A minibinder against a DUF2190 domain-containing protein from Treponema

The surface this binder covers, on a DUF2190 domain-containing protein from Treponema, is a patch of beta strands and adjoining loops. A phenylalanine and two isoleucines give it a hydrophobic footing among serines, threonines, charged side chains and accessible backbone.

The target sequence is: MVYEHKLRSTIKTVPVSAVTVPTGHALDKHGIVFVGDRAGIAFDKISDTEVSVNFDTETDFSTTLFDETALPKVGEKIYVAAADGKLTKTSAGNKLVGFYWGKSGNSVIFSLGM

The 77-residue starting binder is: SDELLRLFDDDDNRDLFRQYVHAQNKYNEAVNGPDPDPEKAAQYQQFMRAIYRNMKRRAGVSPEEFEELVRRYRERQ

A model of the two together, with the target as the first chain:
Amino acid sequence: MVYEHKLRSTIKTVPVSAVTVPTGHALDKHGIVFVGDRAGIAFDKISDTEVSVNFDTETDFSTTLFDETALPKVGEKIYVAAADGKLTKTSAGNKLVGFYWGKSGNSVIFSLGM
Amino acid sequence: SDELLRLFDDDDNRDLFRQYVHAQNKYNEAVNGPDPDPEKAAQYQQFMRAIYRNMKRRAGVSPEEFEELVRRYRERQ
Repeated sequence: MVYEHKLRSTIKTVPVSAVTVPTGHALDKHGIVFVGDRAGIAFDKISDTEVSVNFDTETDFSTTLFDETALPKVGEKIYVAAADGKLTKTSAGNKLVGFYWGKSGNSVIFSLGM
Repeated sequence: SDELLRLFDDDDNRDLFRQYVHAQNKYNEAVNGPDPDPEKAAQYQQFMRAIYRNMKRRAGVSPEEFEELVRRYRERQ
């Protein structure tokens, strides 16, 4: 049997050593980062060894960091490109960020996934 | 109230307050410090807003209750 343990926070401090930072992103500029397989948005380092990361899957985010030629359809998976940190529909060699929700002005809209 | 302060018993809530205090201090530095930085101020403001929304979802606190909790958290440090 599986029971609820507790409702967790979706914004957590994590050790910097546990975070993978894609090319073009950073720990202190609202960048896309990874803790294991989970994508998050890194707000800032709280200390030399800890970083605040938002894992909220119910928030839409926007960014100008995307490949205009390789956007998926609305509701499809979107990845961060290993080479340059741009959001892309291309899965090969790239880490899953979440789901694509279209453009707004010069930005793309996406949500975090697991 | 004593019921409100019981929110400090939860590890995740304490972590949220710790992050909020950090962001609030950085916001103040960006606005009122020797080298004002409006872009950083906006970033920390978004960080603070995200934390409040997380607490509202978790505990139903009003903005006024949340600010009181932040004040009490600072006093306990």

All structures and changes in binding here are computed, and none has been measured at the bench.

The binder docks mainly through helices 2 and 3. On helix 2, D12 reaches target K6 and K12, D15 holds target T13, and H22 meets the target strand from D44 to I46. On helix 3, F47 and A50 cover target F43, while N54 lies against target I11. Each mutant is made from, and compared with, the best design so far, which we call the parent.

The first swap, D15→P in helix 2, is predicted to impair binding. The aspartate hydrogen-bonds to both the backbone and the side chain of target T13, whereas proline can only rest against that residue. The missing carboxylate is a likely cause, though proline may also disturb the helix.

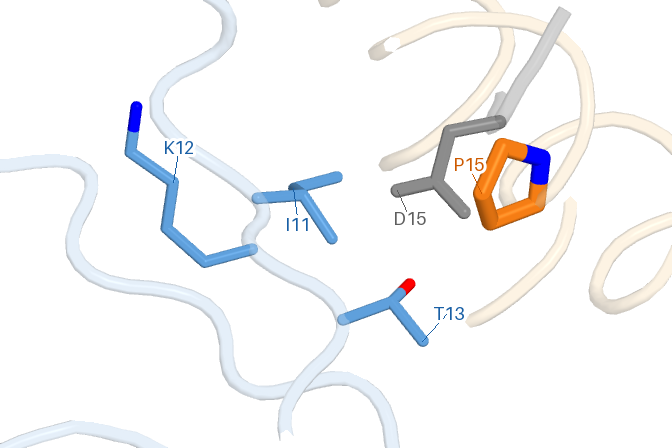
D15→P near target I11, K12 and T13, with the old side chain in gray, the new one in orange and target residues in blue. Here and below, any dashes link polar atoms that lie close in one sampled model; only those that persist from model to model count as bonds in the text.

With H22→W, further along helix 2, predicted binding is essentially unchanged. Histidine hydrogen-bonds to target D44 and the backbone of K45. Tryptophan instead lies across target D44, K45 and I46 and bonds to the I46 backbone. Broader packing seems to offset the lost polar contacts, and the parent stays.

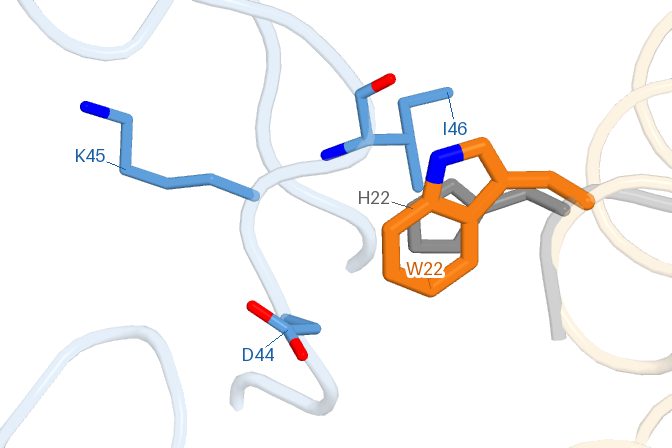
H22→W beside target D44, K45 and I46.

The charge reversal D12→K, early in helix 2, makes the modelled interface deteriorate sharply. Aspartate forms salt bridges with target K6 and K12 and a hydrogen bond to the S9 backbone. Lysine finds no lasting partner, and is probably repelled by this basic part of the target.

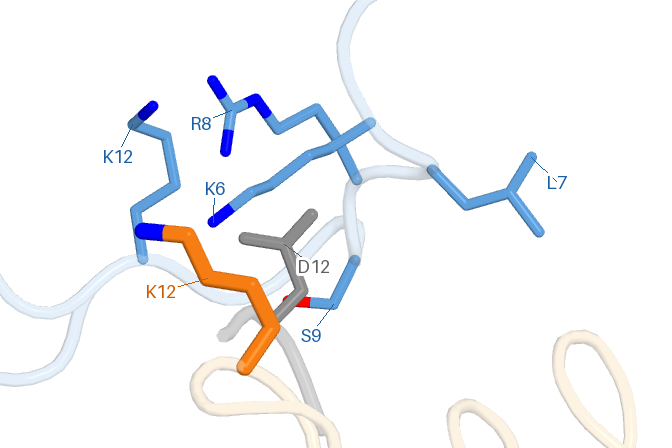
D12→K with target K6, L7, R8, S9 and K12.

In helix 3, A50→W reduces predicted binding. The alanine methyl sits against target F43, while the indole leaves that contact and reaches the target's N54 and F61. The added contacts bring no benefit, perhaps because a small residue lets the helix seat more comfortably.

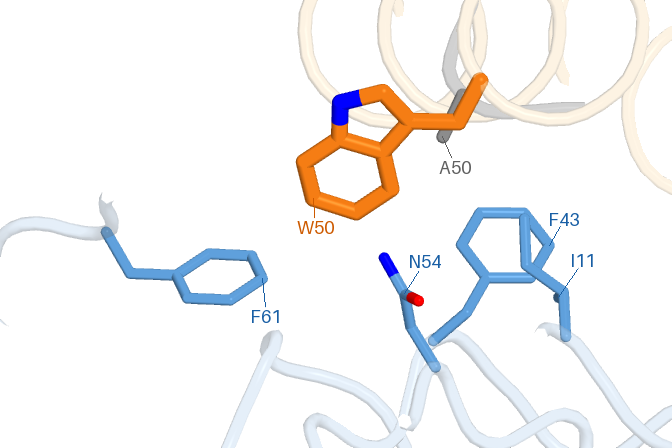
A50→W among target I11, F43, N54 and F61.

The predicted effect of L16→F, in helix 2, is negative. Leucine touches target S9, and phenylalanine extends to I11 as well, but binder Q19 and R58 lose hydrogen bonds to the backbone of target I11 and R8, respectively. The ring may fit awkwardly, although the contacts do not settle the cause.

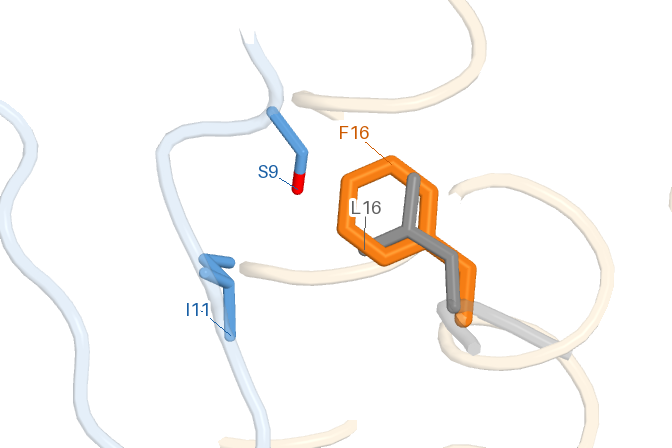
L16→F next to target S9 and I11.

Shortening a helix 2 side chain with Q19→S leaves predicted binding about where it was. Glutamine hydrogen-bonds to target S52 and the I11 backbone. Serine bonds to target T13 instead, and binder L16 shifts from target S9 to I11. One polar arrangement apparently substitutes for another, and the swap is not kept.

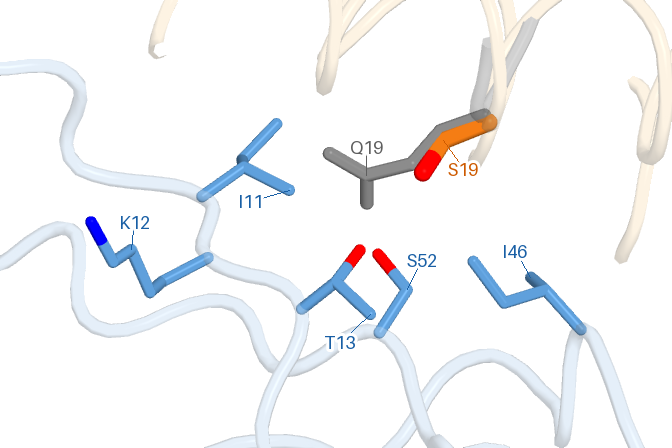
Q19→S with target I11, K12, T13, I46 and S52.

The helix 2 mutant D15→T is predicted to impair binding severely. Threonine only grazes target T13 and, despite its hydroxyl, reproduces none of the aspartate's hydrogen bonds. Proline loses the same bonds, which suggests that this site depends on the reach and accepting geometry of a carboxylate.

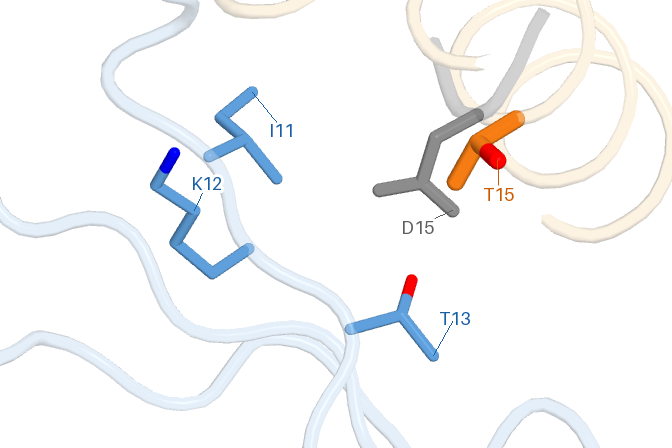
D15→T opposite target I11, K12 and T13.

With N54→L in helix 3, the modelled interface improves. Asparagine hydrogen-bonds to target T10 while lying against I11. Leucine gives up that bond but keeps the I11 contact, and binder L16 moves onto I11 too. A nonpolar neighbour plausibly suits the isoleucine better than an amide that must shed water. Binder Q19 and R58 lose the same backbone bonds as in L16→F, so those appear dispensable. This mutant becomes the parent.

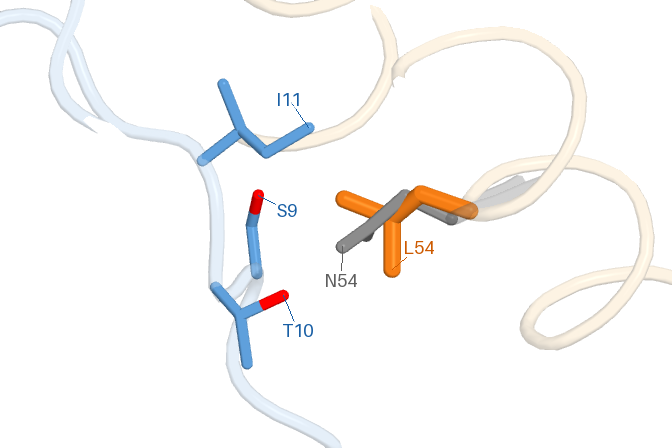
N54→L beside target S9, T10 and I11.

On this background, Q43→D in helix 3 lowers predicted binding. Glutamine lies along target K29 and H30, with its backbone hydrogen-bonded to H30, whereas the shorter aspartate hardly reaches the target. Binder H22 also loses its bonds to target D44 and K45, and binder K40 its bond to the target D28 backbone, so the cost may be spread across this end of the interface.

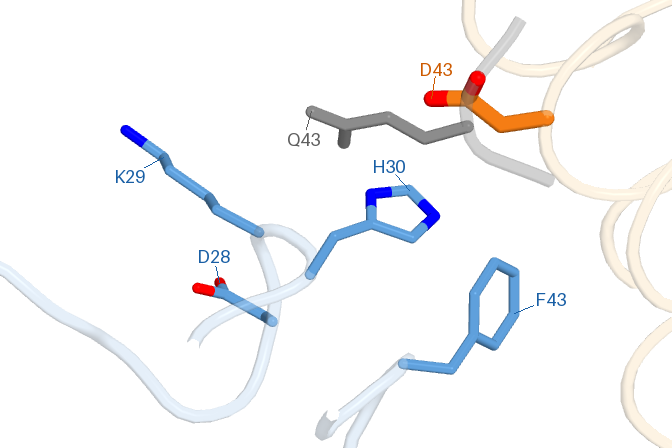
Q43→D near target D28, K29, H30 and F43.

K26→N, in helix 2, has a negative predicted effect. The lysine only brushes target D44, and asparagine makes no stable contact, so the contacts explain little. A longer-range attraction between the lysine and that aspartate may be what is lost.

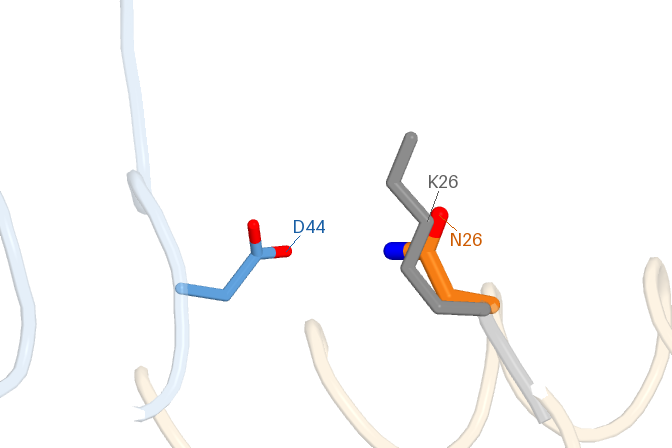
K26→N with target D44.

The swap F47→M in helix 3 is predicted to improve binding. Phenylalanine touches target F43, I46 and S52, while methionine keeps only F43. The contacts alone do not account for the gain, but a flexible hydrophobic chain may settle into the space more easily than a rigid ring. The parent now carries both M47 and L54.

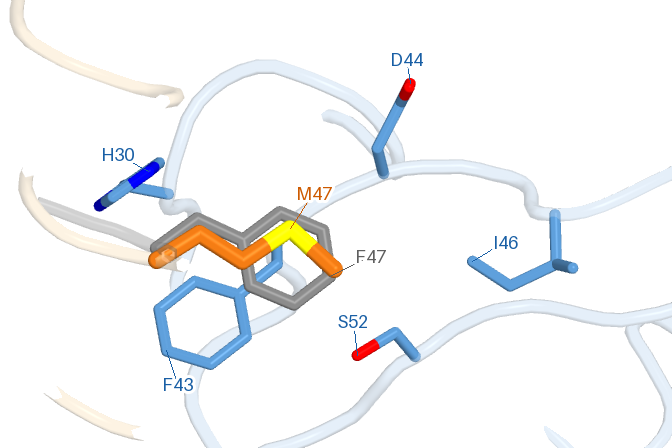
F47→M among target H30, F43, D44, I46 and S52.

Predicted binding is little altered by N13→D in helix 2. Neither side chain holds a contact with the target, which fits the neutral result, although neighbouring binder D12 loses its salt bridge to target K6. The asparagine is retained.

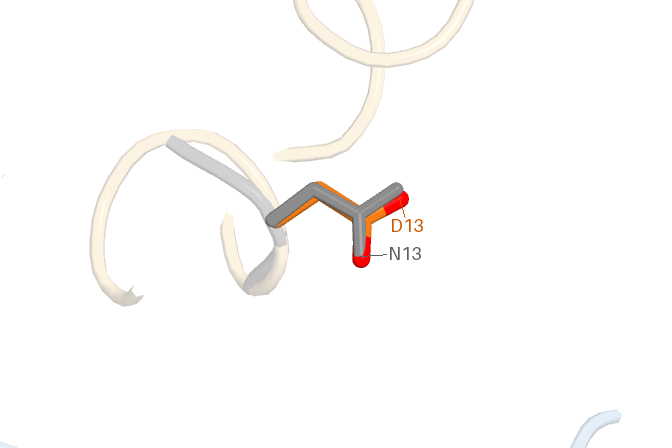
N13→D, with no target residue close enough to be drawn.

The modelled interface deteriorates with L16→Q in helix 2. In this parent the leucine rests against target I11, and glutamine trades that contact for a hydrogen bond to target S9. Taken with the earlier phenylalanine, this suggests a preference for an aliphatic side chain of moderate size.

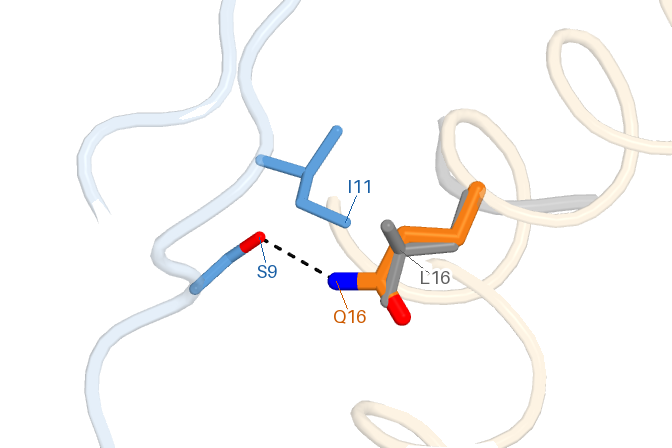
L16→Q next to target S9 and I11.

Reversing a helix 2 charge with K26→E is predicted to impair binding. Glutamate, like lysine, only skims target D44, and binder K40 loses its bond to the target D28 backbone. Both swaps at position 26 remove a positive charge near an acidic residue, so electrostatics is a reasonable common explanation.

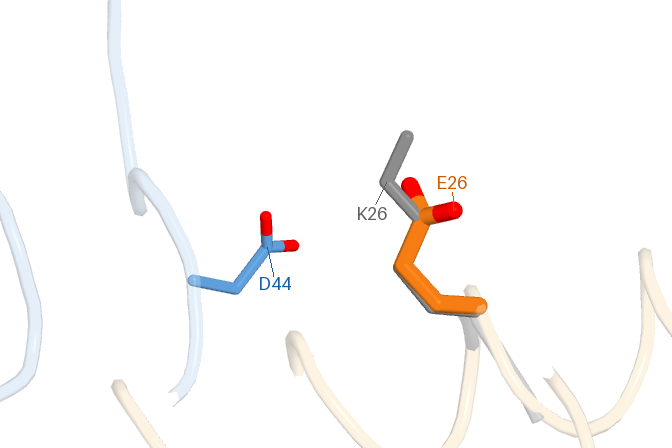
K26→E with target D44.

H22→W, now made alongside M47 and L54, has a neutral predicted effect. The indole again replaces the histidine's hydrogen bonds with packing along target D44 to I46 and a bond to the I46 backbone. Binder K40 gains a salt bridge to target D44, while binder Q19 loses packing against target I46 and S52. These changes seem to cancel, and histidine stays.

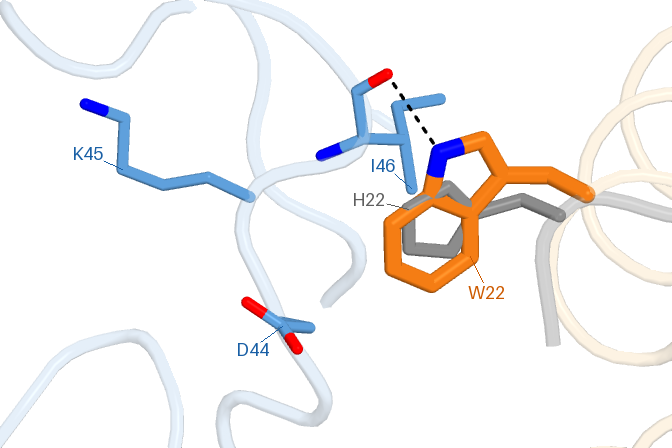
H22→W alongside target D44, K45 and I46.

For Q46→H in helix 3, predicted binding is about the same. Both side chains make only glancing contact with target H30, so there is probably little to gain or lose in this exchange. The parent is kept.

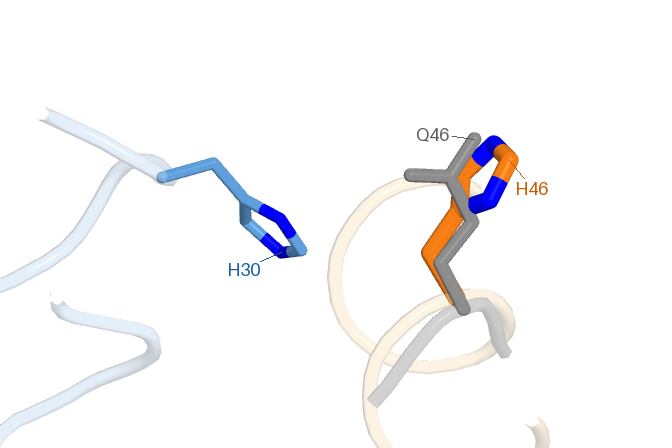
Q46→H near target H30.

A50→R in helix 3 greatly reduces predicted binding. Arginine keeps the contact with target F43 and adds a salt bridge to target D56 and a hydrogen bond to T59, but binder R57 loses its own bridge to D56. The arginines may compete for that partner. Since tryptophan here is also unfavourable, excess bulk is the likelier shared problem.

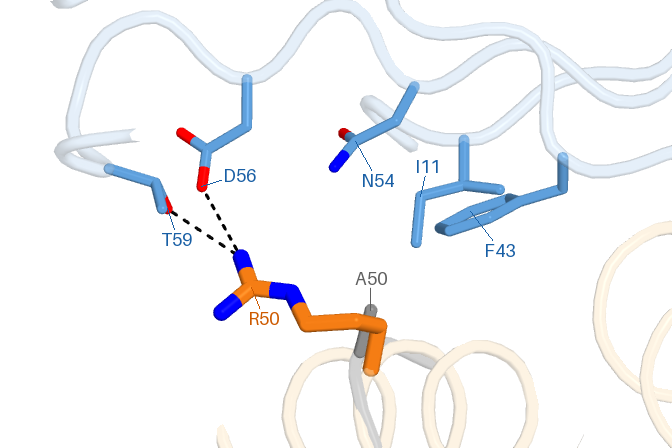
A50→R among target I11, F43, N54, D56 and T59.

The best design overall combines N54→L and F47→M. Its predicted binding is improved over the start, and its interface is modelled with confidence.

Its sequence is: SDELLRLFDDDDNRDLFRQYVHAQNKYNEAVNGPDPDPEKAAQYQQMMRAIYRLMKRRAGVSPEEFEELVRRYRERQ

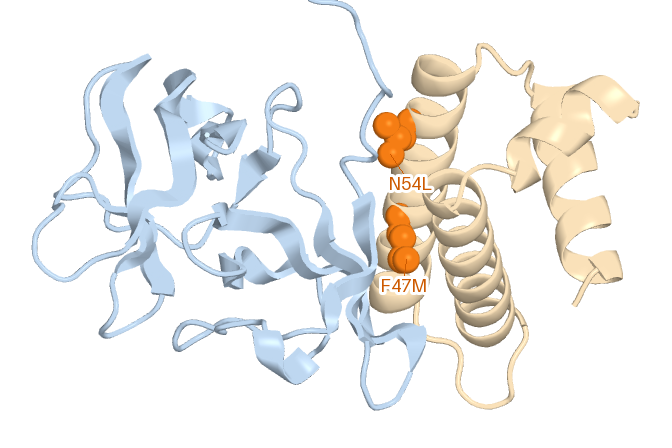
The whole final complex, with the target in pale blue, the binder in pale orange, and the changed side chains M47 and L54 as orange spheres.

Against this target, the predictions favor a hydrophobic centre of modestly sized side chains. Binder L16, I51 and L54 gather around target I11, while a flexible M47 and a small A50 cover target F43. Around that centre, the strongest preferences are for aspartate at binder position 12, facing target K6 and K12, and at position 15, hydrogen-bonded to target T13. Glutamine is favored at binder position 43, beside target H30, and lysine at position 26, near target D44. Binder D10, R18 and R57 form salt bridges with target K6, E50 and D56, respectively, and binder Y44 and R58 add hydrogen bonds, though none of these is tested by a swap.

Binder positions 13, 19, 22 and 46 tolerate the alternatives tried without predicted gain. The predictions argue against positive charge at 12, loss of the carboxylate at 15, an aromatic or polar residue at 16, loss of positive charge at 26, a short acidic residue at 43, and bulk at 50, even when the larger side chain makes new contacts.